Client: My target is the bacterial UPF0251 protein B4O97_04885: MHNSEIPGSRKPGAPRKTRRYRPIGELRRFKPAGIPGSELKRQILHIDEFEAMRLCDLENLSQIEAAETMEVSRGTVQRLLLSGRAKVAGAILRGEMIILDEGEENDE

My starting design is a minibinder: MSSSSSSGEIRERIRKFFEEKGKERAGEFFESFLEMLEKITKLLKNPKEKKSLENFAERIMKAVEEIEKES

Predicted structure:
């Protein structure tokens, strides 16, 4: 008769997913104004590419610090930065819609 | 003579960078992208956003030049 147990929180009446708002929603698809997205080519920016750019280019971490945060090698961070920067730059030049892939695993 | 401020200054650099390439629409698109990033960095509570956005823009403009060198 107690309420302190965690097991009871997985079923109907479960508390809430206070997921009211996901600021990342604006980042998931970003496109030039005035053109319907259905008419734009798409540039996929993977979440790990964006994360590396966020840590290094927006938050000014070194590649080593970003690698520690992301739990990958520094060489992986360098590759993600080069790829992510090229994808963003290309989409800007060509007016493509940038789609952030939040890392939904294929099967998931 | 230059100016001074932060996000206004980087936006002017972006505009000139793309204007010199004949790609003003790309510049406008990039400015909008940076505005979106600015909102995200404030949500992440990054107080150094001005320097961060300048660094990001520099990286992207350099990548643009690299793309154009291949064409």
């Amino acid at each position: 008769m107690h309420n302190s147990e965690i097991p009871g929180s997985r079923k109907p009446g479960a508390p809430r997913k206070t997921r009211r708002y996901r600021p990342i929603g604006e980042l998931r698809r970003f496109k030039p104004a005035g053109i319907p997205g259905s008419e734009l080519k798409r540039q996929i920016l993977h979440i790990d590419e964006f994360e590396a750019m966020r840590l290094c280019d927006l938050e000014n971490l070194s590649q080593i610090e970003a690698a520690e945060t992301m739990e990958v090698s520094r060489g992986t961070v360098q590759r993600l930065l080069l790829s992510g920067r090229a994808k963003v730059a290309g989409a800007i030049l060509r007016g493509e819609m940038i789609i952030l892939d939040e890392g939904e695993e294929n099967d998931e | 003579m230059s100016s001074s401020s932060s996000s206004g200054e980087i936006r002017e650099r972006i505009r000139k960078f793309f204007e010199e390439k004949g790609k003003e629409r790309a510049g406008e698109f990039f400015e909008s992208f940076l505005e979106m990033l600015e909102k995200i960095t404030k949500l992440l509570k990054n107080p150094k956003e001005k320097k961060s956005l300048e660094n990001f823009a520099e990286r992207i403009m350099k990548a643009v030049e690299e793309i154009e060198k291949e064409s």

How does it sit?

Consultant: Every structure and outcome here is a prediction, with no affinity measurements behind it. The binder lays its second and third helices over a largely hydrophobic surface. On helix 2, F29 and F33 pack around the target's F30, while M36, L37 and I40 cover the target's L27, F50 and L58. On helix 3, F56 meets the target's M53 and L58, and I60, V64 and I67 follow the target helix running from R85 to L93.

Client: The first trial combines F29→L, F33→Y and L37→Y. If I order it, should I expect better or worse binding?

Consultant: Far worse; predicted binding drops, and no reliable pose emerges. Binder F29 normally lies against the target's F30, K31 and P32, F33 against its F30, V88 and I98, and L37 against its F50 and L58. Removing one ring and adding polar hydroxyls at the other sites may spoil that packing, but the changes can't be separated.

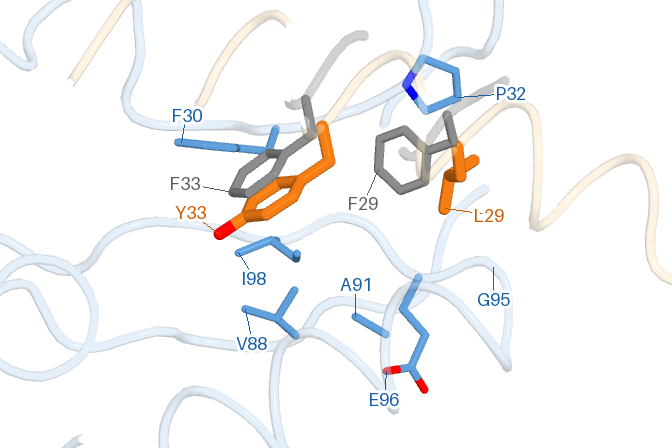
Binder F29→L and F33→Y near target F30, P32, V88 and I98, with old side chains gray, new ones orange and target residues blue. Dashes in these pictures mark polar contacts in a single prediction; the description keeps to bonds found in a majority of the models.

Client: How would you classify the effect of F29→Y alone on binding?

Consultant: Increased, in the prediction. The ring keeps its packing on the target's F30, K31, P32, I92 and G95, and the residue now hydrogen-bonds to the backbone of target F30 and E96. Binder T41 slips off target L58, but adding polar anchors without giving up the ring probably outweighs that. This becomes the baseline.

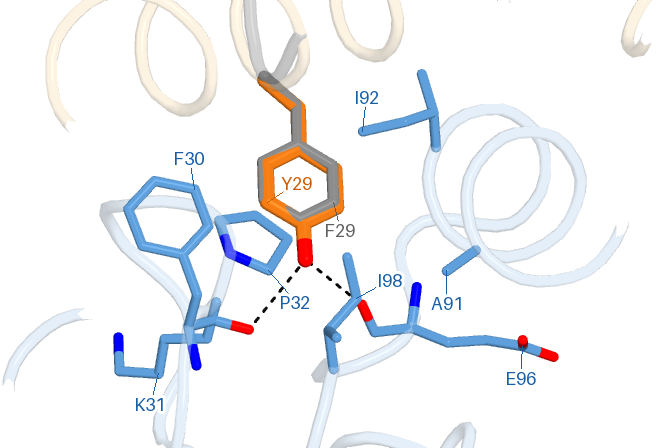
Binder F29→Y beside target F30, K31, P32 and E96.

Client: What follows from A26→T, Y29→F and L53→E?

Consultant: Decline, and the predicted drop is large, with no dependable pose. Phenylalanine lacks Y29's hydroxyl, but the starting design docks with it, so the other changes probably contribute. Threonine crowds a site that packs on target I92, and glutamate puts charge where leucine grazes target L58.

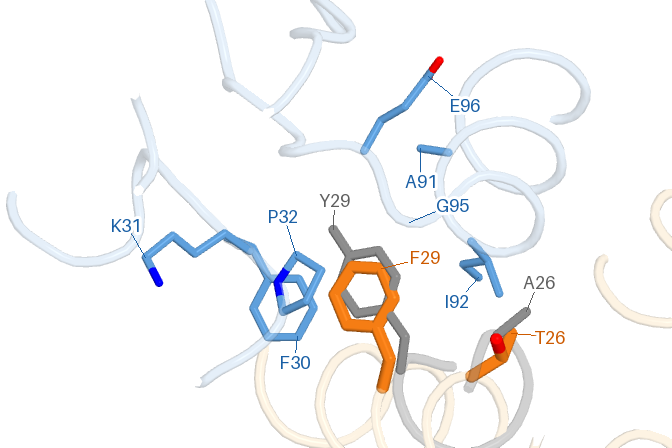
Binder Y29→F and A26→T near target F30, I92 and E96.

Client: Do Y29→Q and S52→V impair binding?

Consultant: Yes, predicted binding is badly impaired. Glutamine still bonds to the target's E96 backbone, but loses the bond to its F30 and the packing on its K31 and G95. Valine stays against target L58 without serine's backbone hydrogen bond. I suspect a flexible amide is a poor substitute for the ring, though either change could be responsible.

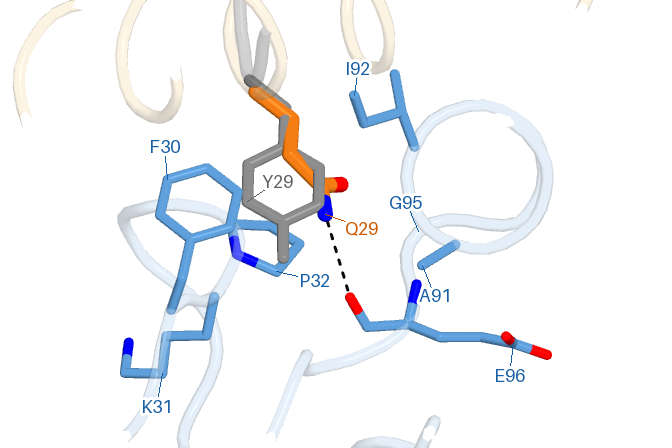
Binder Y29→Q among target F30, K31, P32, G95 and E96.

Client: Is R59→K with V64→A a better or worse one to order?

Consultant: Better; modelled binding improves. Lysine, like arginine, packs on the target's D57 and R85, still near R85's positive charge. Alanine gives up target A89 but keeps L93, which binder F18 and E68 now also reach. A smaller residue may let the binder settle around that leucine, although neither change is tested alone. Both enter the baseline.

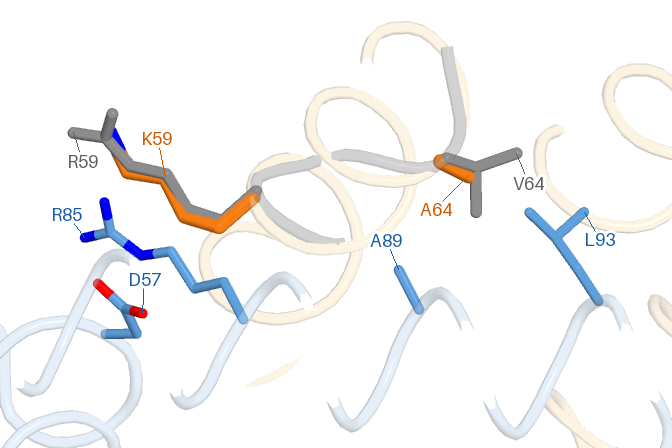
Binder R59→K and V64→A with target D57, R85, A89 and L93.

Client: Is binding increased, decreased or unchanged by K23→Q and R25→E?

Consultant: Decreased, by the prediction. In the binder's loop, K23 packs on target L93, which glutamine only brushes. Position 25 makes no lasting target contact either way, so the contacts don't explain any part its charge reversal plays.

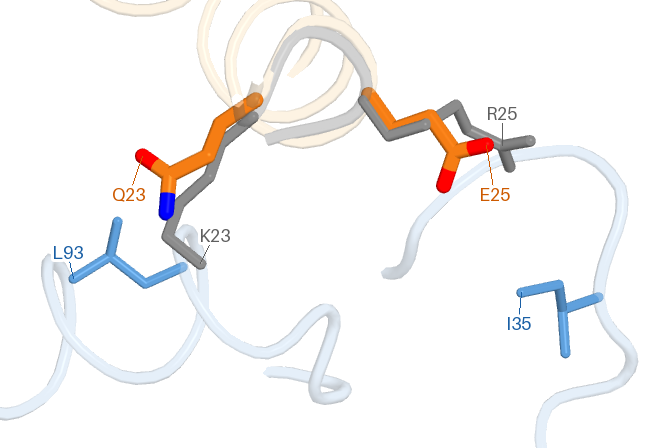
Binder K23→Q and R25→E with target I35 and L93.

Client: Give me a verdict on L37→N.

Consultant: Decline, a steep one in the model, which finds no convincing pose. This helix 2 leucine packs on target F50. Asparagine is shorter and polar, and an aromatic face offers its amide little to replace the water it would shed. As the only change, it is good evidence that this site needs hydrophobic packing.

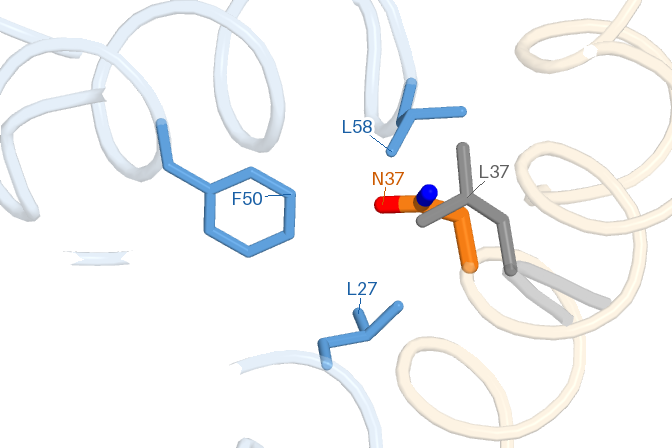
Binder L37→N near target L27, F50 and L58.

Client: Is binding impaired by L43→F, K59→Q, A64→D and E68→G?

Consultant: Yes, severely; the predicted complex has no trustworthy pose. Binder A64 and E68 both rest on target L93, so aspartate brings charge against a leucine, while glycine removes a side chain and may loosen the helix. Glutamine removes the positive charge beside target D57 and R85, and L43 has no steady contact to lose. No single culprit is isolated.

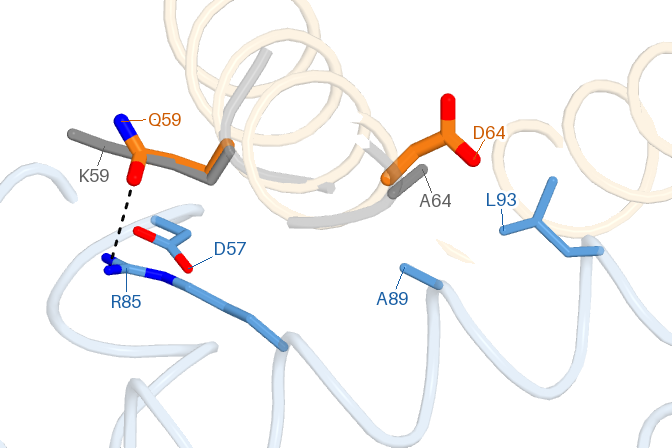
Binder K59→Q and A64→D with target D57, R85, A89 and L93.

Client: Would ordering I40→V, K48→M and K59→T get me better or worse binding?

Consultant: Neither; it is predicted to be about the same, so the baseline stays. Valine touches target I24 instead of L27, and methionine in the binder's loop just grazes target L58. Threonine keeps target R85 but leaves D57. Binder F18 also loses target L93, and N55 its bond to the target's D57 backbone. A positive charge at 59 seems dispensable, at least in this combination.

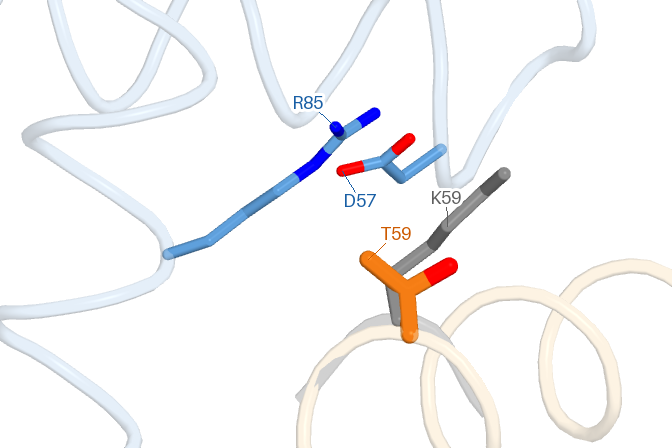
Binder K59→T beside target D57 and R85.

Client: How do you classify F33→N, L43→E, K48→I and F56→D?

Consultant: Expected binding is greatly decreased, and no pose is credible. Binder F33 covers the target's F30, V88 and I98, and F56 its M53 and L58. Swapping both rings for small polar groups is the likeliest cause, since positions 43 and 48 make no steady contact in the baseline.

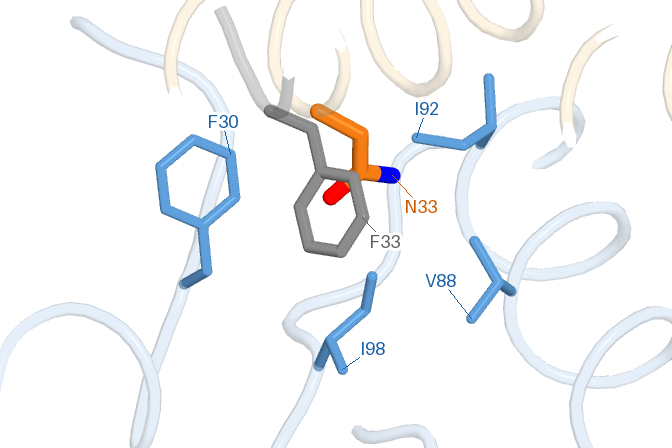
Binder F33→N, laid onto the baseline's pose, with target F30, V88, I92 and I98.

Client: What is your verdict on A26→L, M36→R, L53→S and I67→F?

Consultant: Decline, and a large one as computed. Leucine at 26 only skims target I92, where alanine packs. Arginine keeps target L27 and F30 but brings charge to them, and serine, like L53, hardly meets target L58. F67 adds target G90 to A89 and L93. Binder F17 gains L93 while K23 and E68 lose it, so added bulk may shift the fit, but blame can't be assigned.

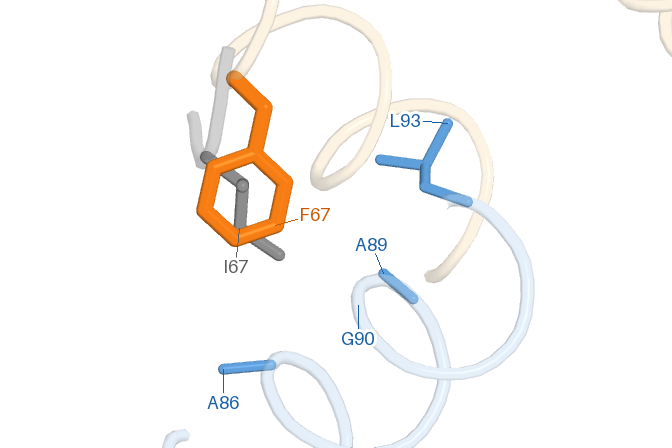
Binder I67→F against target A86, A89, G90 and L93.

Client: Does F30→L, on the binder, impair binding?

Consultant: Yes, predicted binding is weaker. Either residue packs on target I92. Elsewhere, binder Y29 gains target A91 and T41 gains L58, while I60 loses R85. Those contacts don't clearly explain the drop; perhaps the larger ring helps hold the binder's helices in position.

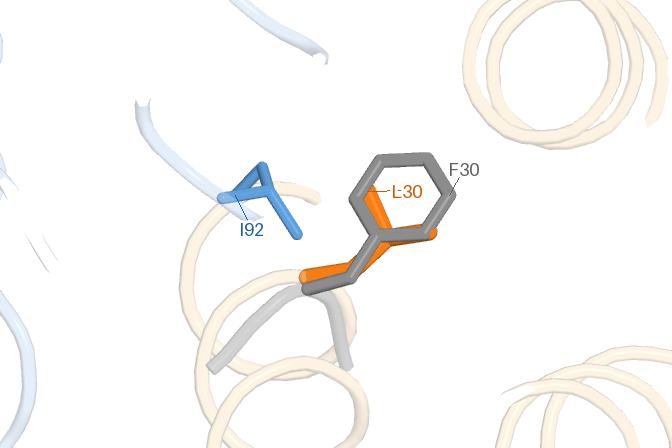
Binder F30→L beside target I92.

Client: Suppose I order L37→Y, I40→F and L43→A. Better or worse?

Consultant: Much worse; computed binding drops. Tyrosine still meets target F50, phenylalanine adds target I24 and F50 to L27, and position 43 stays out of contact. Binder T41 gains target L58, but F56 loses it. Two new rings may crowd each other around F50. Tyrosine at 37 also appears in the first trial's decline, though never alone.

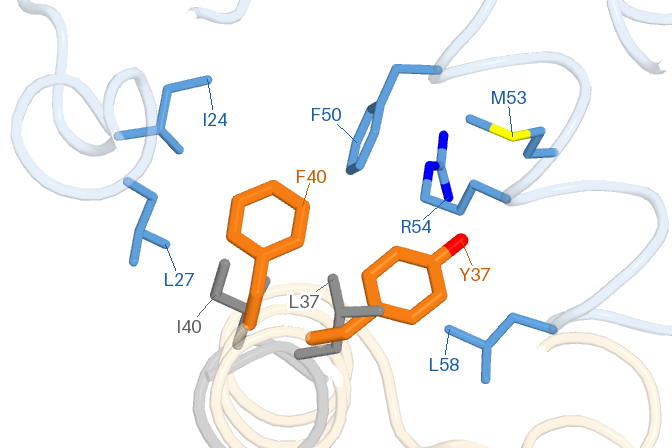
Binder L37→Y and I40→F near target I24, L27, F50 and L58.

Client: Which class do Y29→F, S52→R and I67→A fall into?

Consultant: Sharply decreased, with no reliable predicted pose. Phenylalanine can't supply the hydroxyl bonding to the target's backbone, arginine puts a long charged chain against target L58, and alanine trims the side chain covering target A89 and L93. Each could contribute.

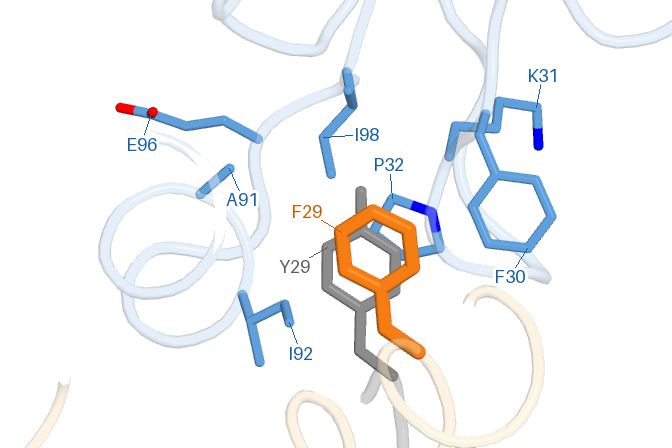
Binder Y29→F near target F30, P32, I92 and E96.

Client: A verdict on A26→Y?

Consultant: Decline, predicted to be large. Alanine sits against target I92, whereas tyrosine lies on the target's L93, R94 and G95 instead. Binder K23 loses target L93, although L37 gains L58. The site probably has room only for something small, which also fits the threonine and leucine trials.

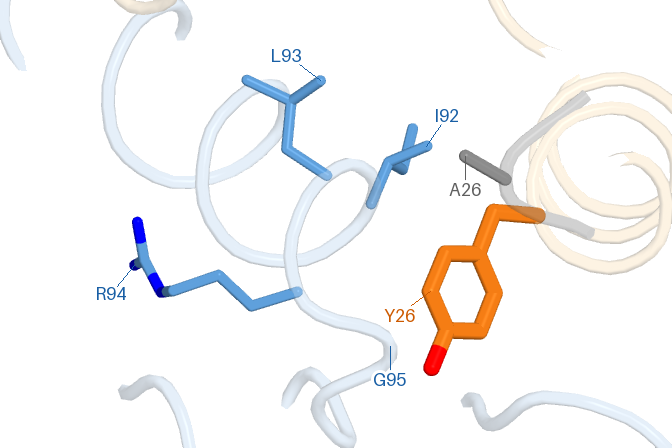
Binder A26→Y with target I92, L93, R94 and G95.

Client: Do S32→E, T41→L and E68→L impair binding?

Consultant: No, they improve predicted binding. Serine scarcely reaches target F30, while glutamate packs on it and hydrogen-bonds to the target's A33 backbone. L41 gains steady packing on target L58, and L68 offers target L93 a hydrophobic partner in place of a charged one, though binder K23 loses that contact. The credit is shared, and all three join the baseline.

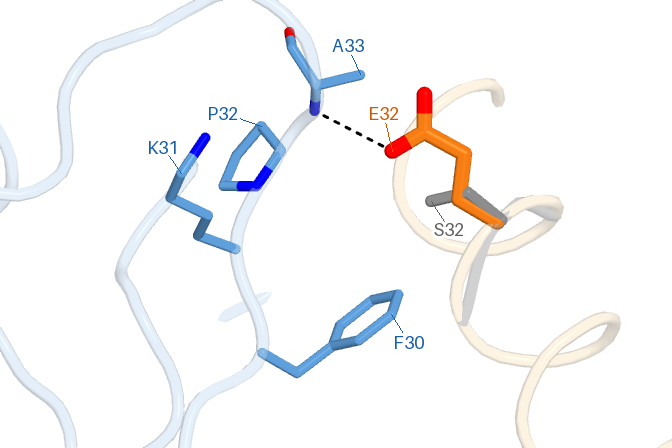
Binder S32→E beside target F30, K31, P32 and A33.

Client: And should I expect better or worse if I order M1→L, I40→W, E49→P and S52→A?

Consultant: Better; predicted binding improves, and this becomes the baseline. Isoleucine at 40 touches only target I24, while tryptophan spreads across the target's Y21, P23, I24, L27, F50 and R54. Alanine keeps target L58 without serine's hydrogen bond, and binder N55 loses its bond to target N60. Positions 1 and 49 make no steady contact. Tryptophan is the likeliest contributor, but it isn't isolated, and phenylalanine there, paired with Y37, is part of a decline.

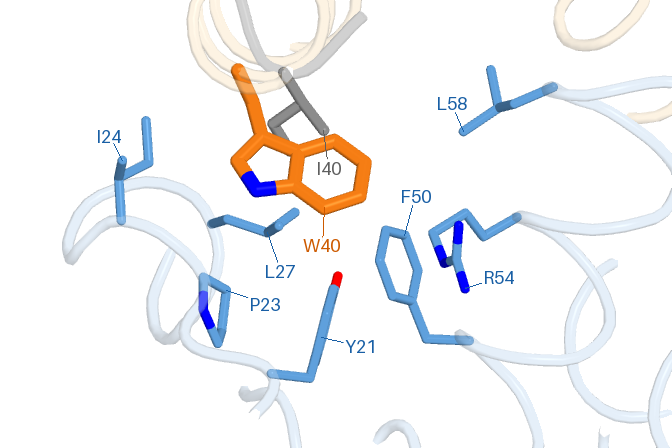
Binder I40→W among target Y21, P23, I24, L27, F50 and R54.

Client: Which design is best overall?

Consultant: That last one, predicted to bind far better than the start, with a confidently modelled interface: LSSSSSSGEIRERIRKFFEEKGKERAGEYFEEFLEMLEKWLKLLKNPKPKKALENFAEKIMKAAEEILKES

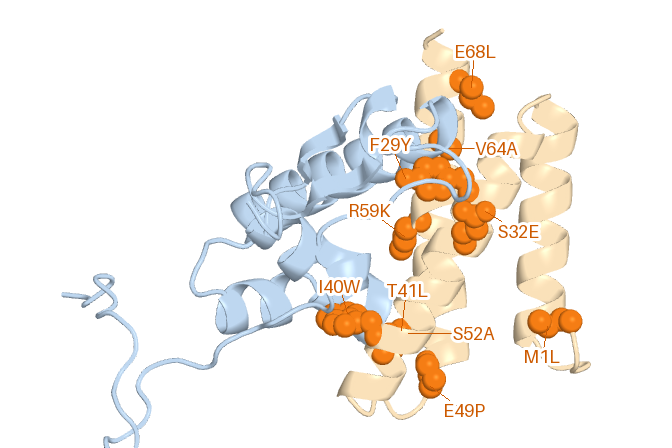
The final complex, with the target pale blue, the binder pale orange and side chains that differ from the start as orange spheres.

Client: So what does this target want from a binder?

Consultant: The predictions favor broad hydrophobic packing, with hydrogen bonds to the target's backbone at its edge. Single changes give the clearest support: tyrosine at binder position 29 by the target's F30 and E96, leucine at 37 on its F50, and both phenylalanine at 30 and a small alanine at 26 against its I92.

Combined changes suggest keeping binder F33 on the target's F30 and I98, F56 on its M53 and L58, and I67 on its A89 and L93. They also favor W40 across the patch around target I24, L41 and A52 on target L58, A64 and L68 on target L93, and E32 reaching the target's A33 backbone. Position 59 seems more tolerant.

The predictions argue against bulk at 26, losing the ring at 29 or 30, and polar side chains at 37, and less certainly against polar or charged replacements at 33, 36, 56 and 64.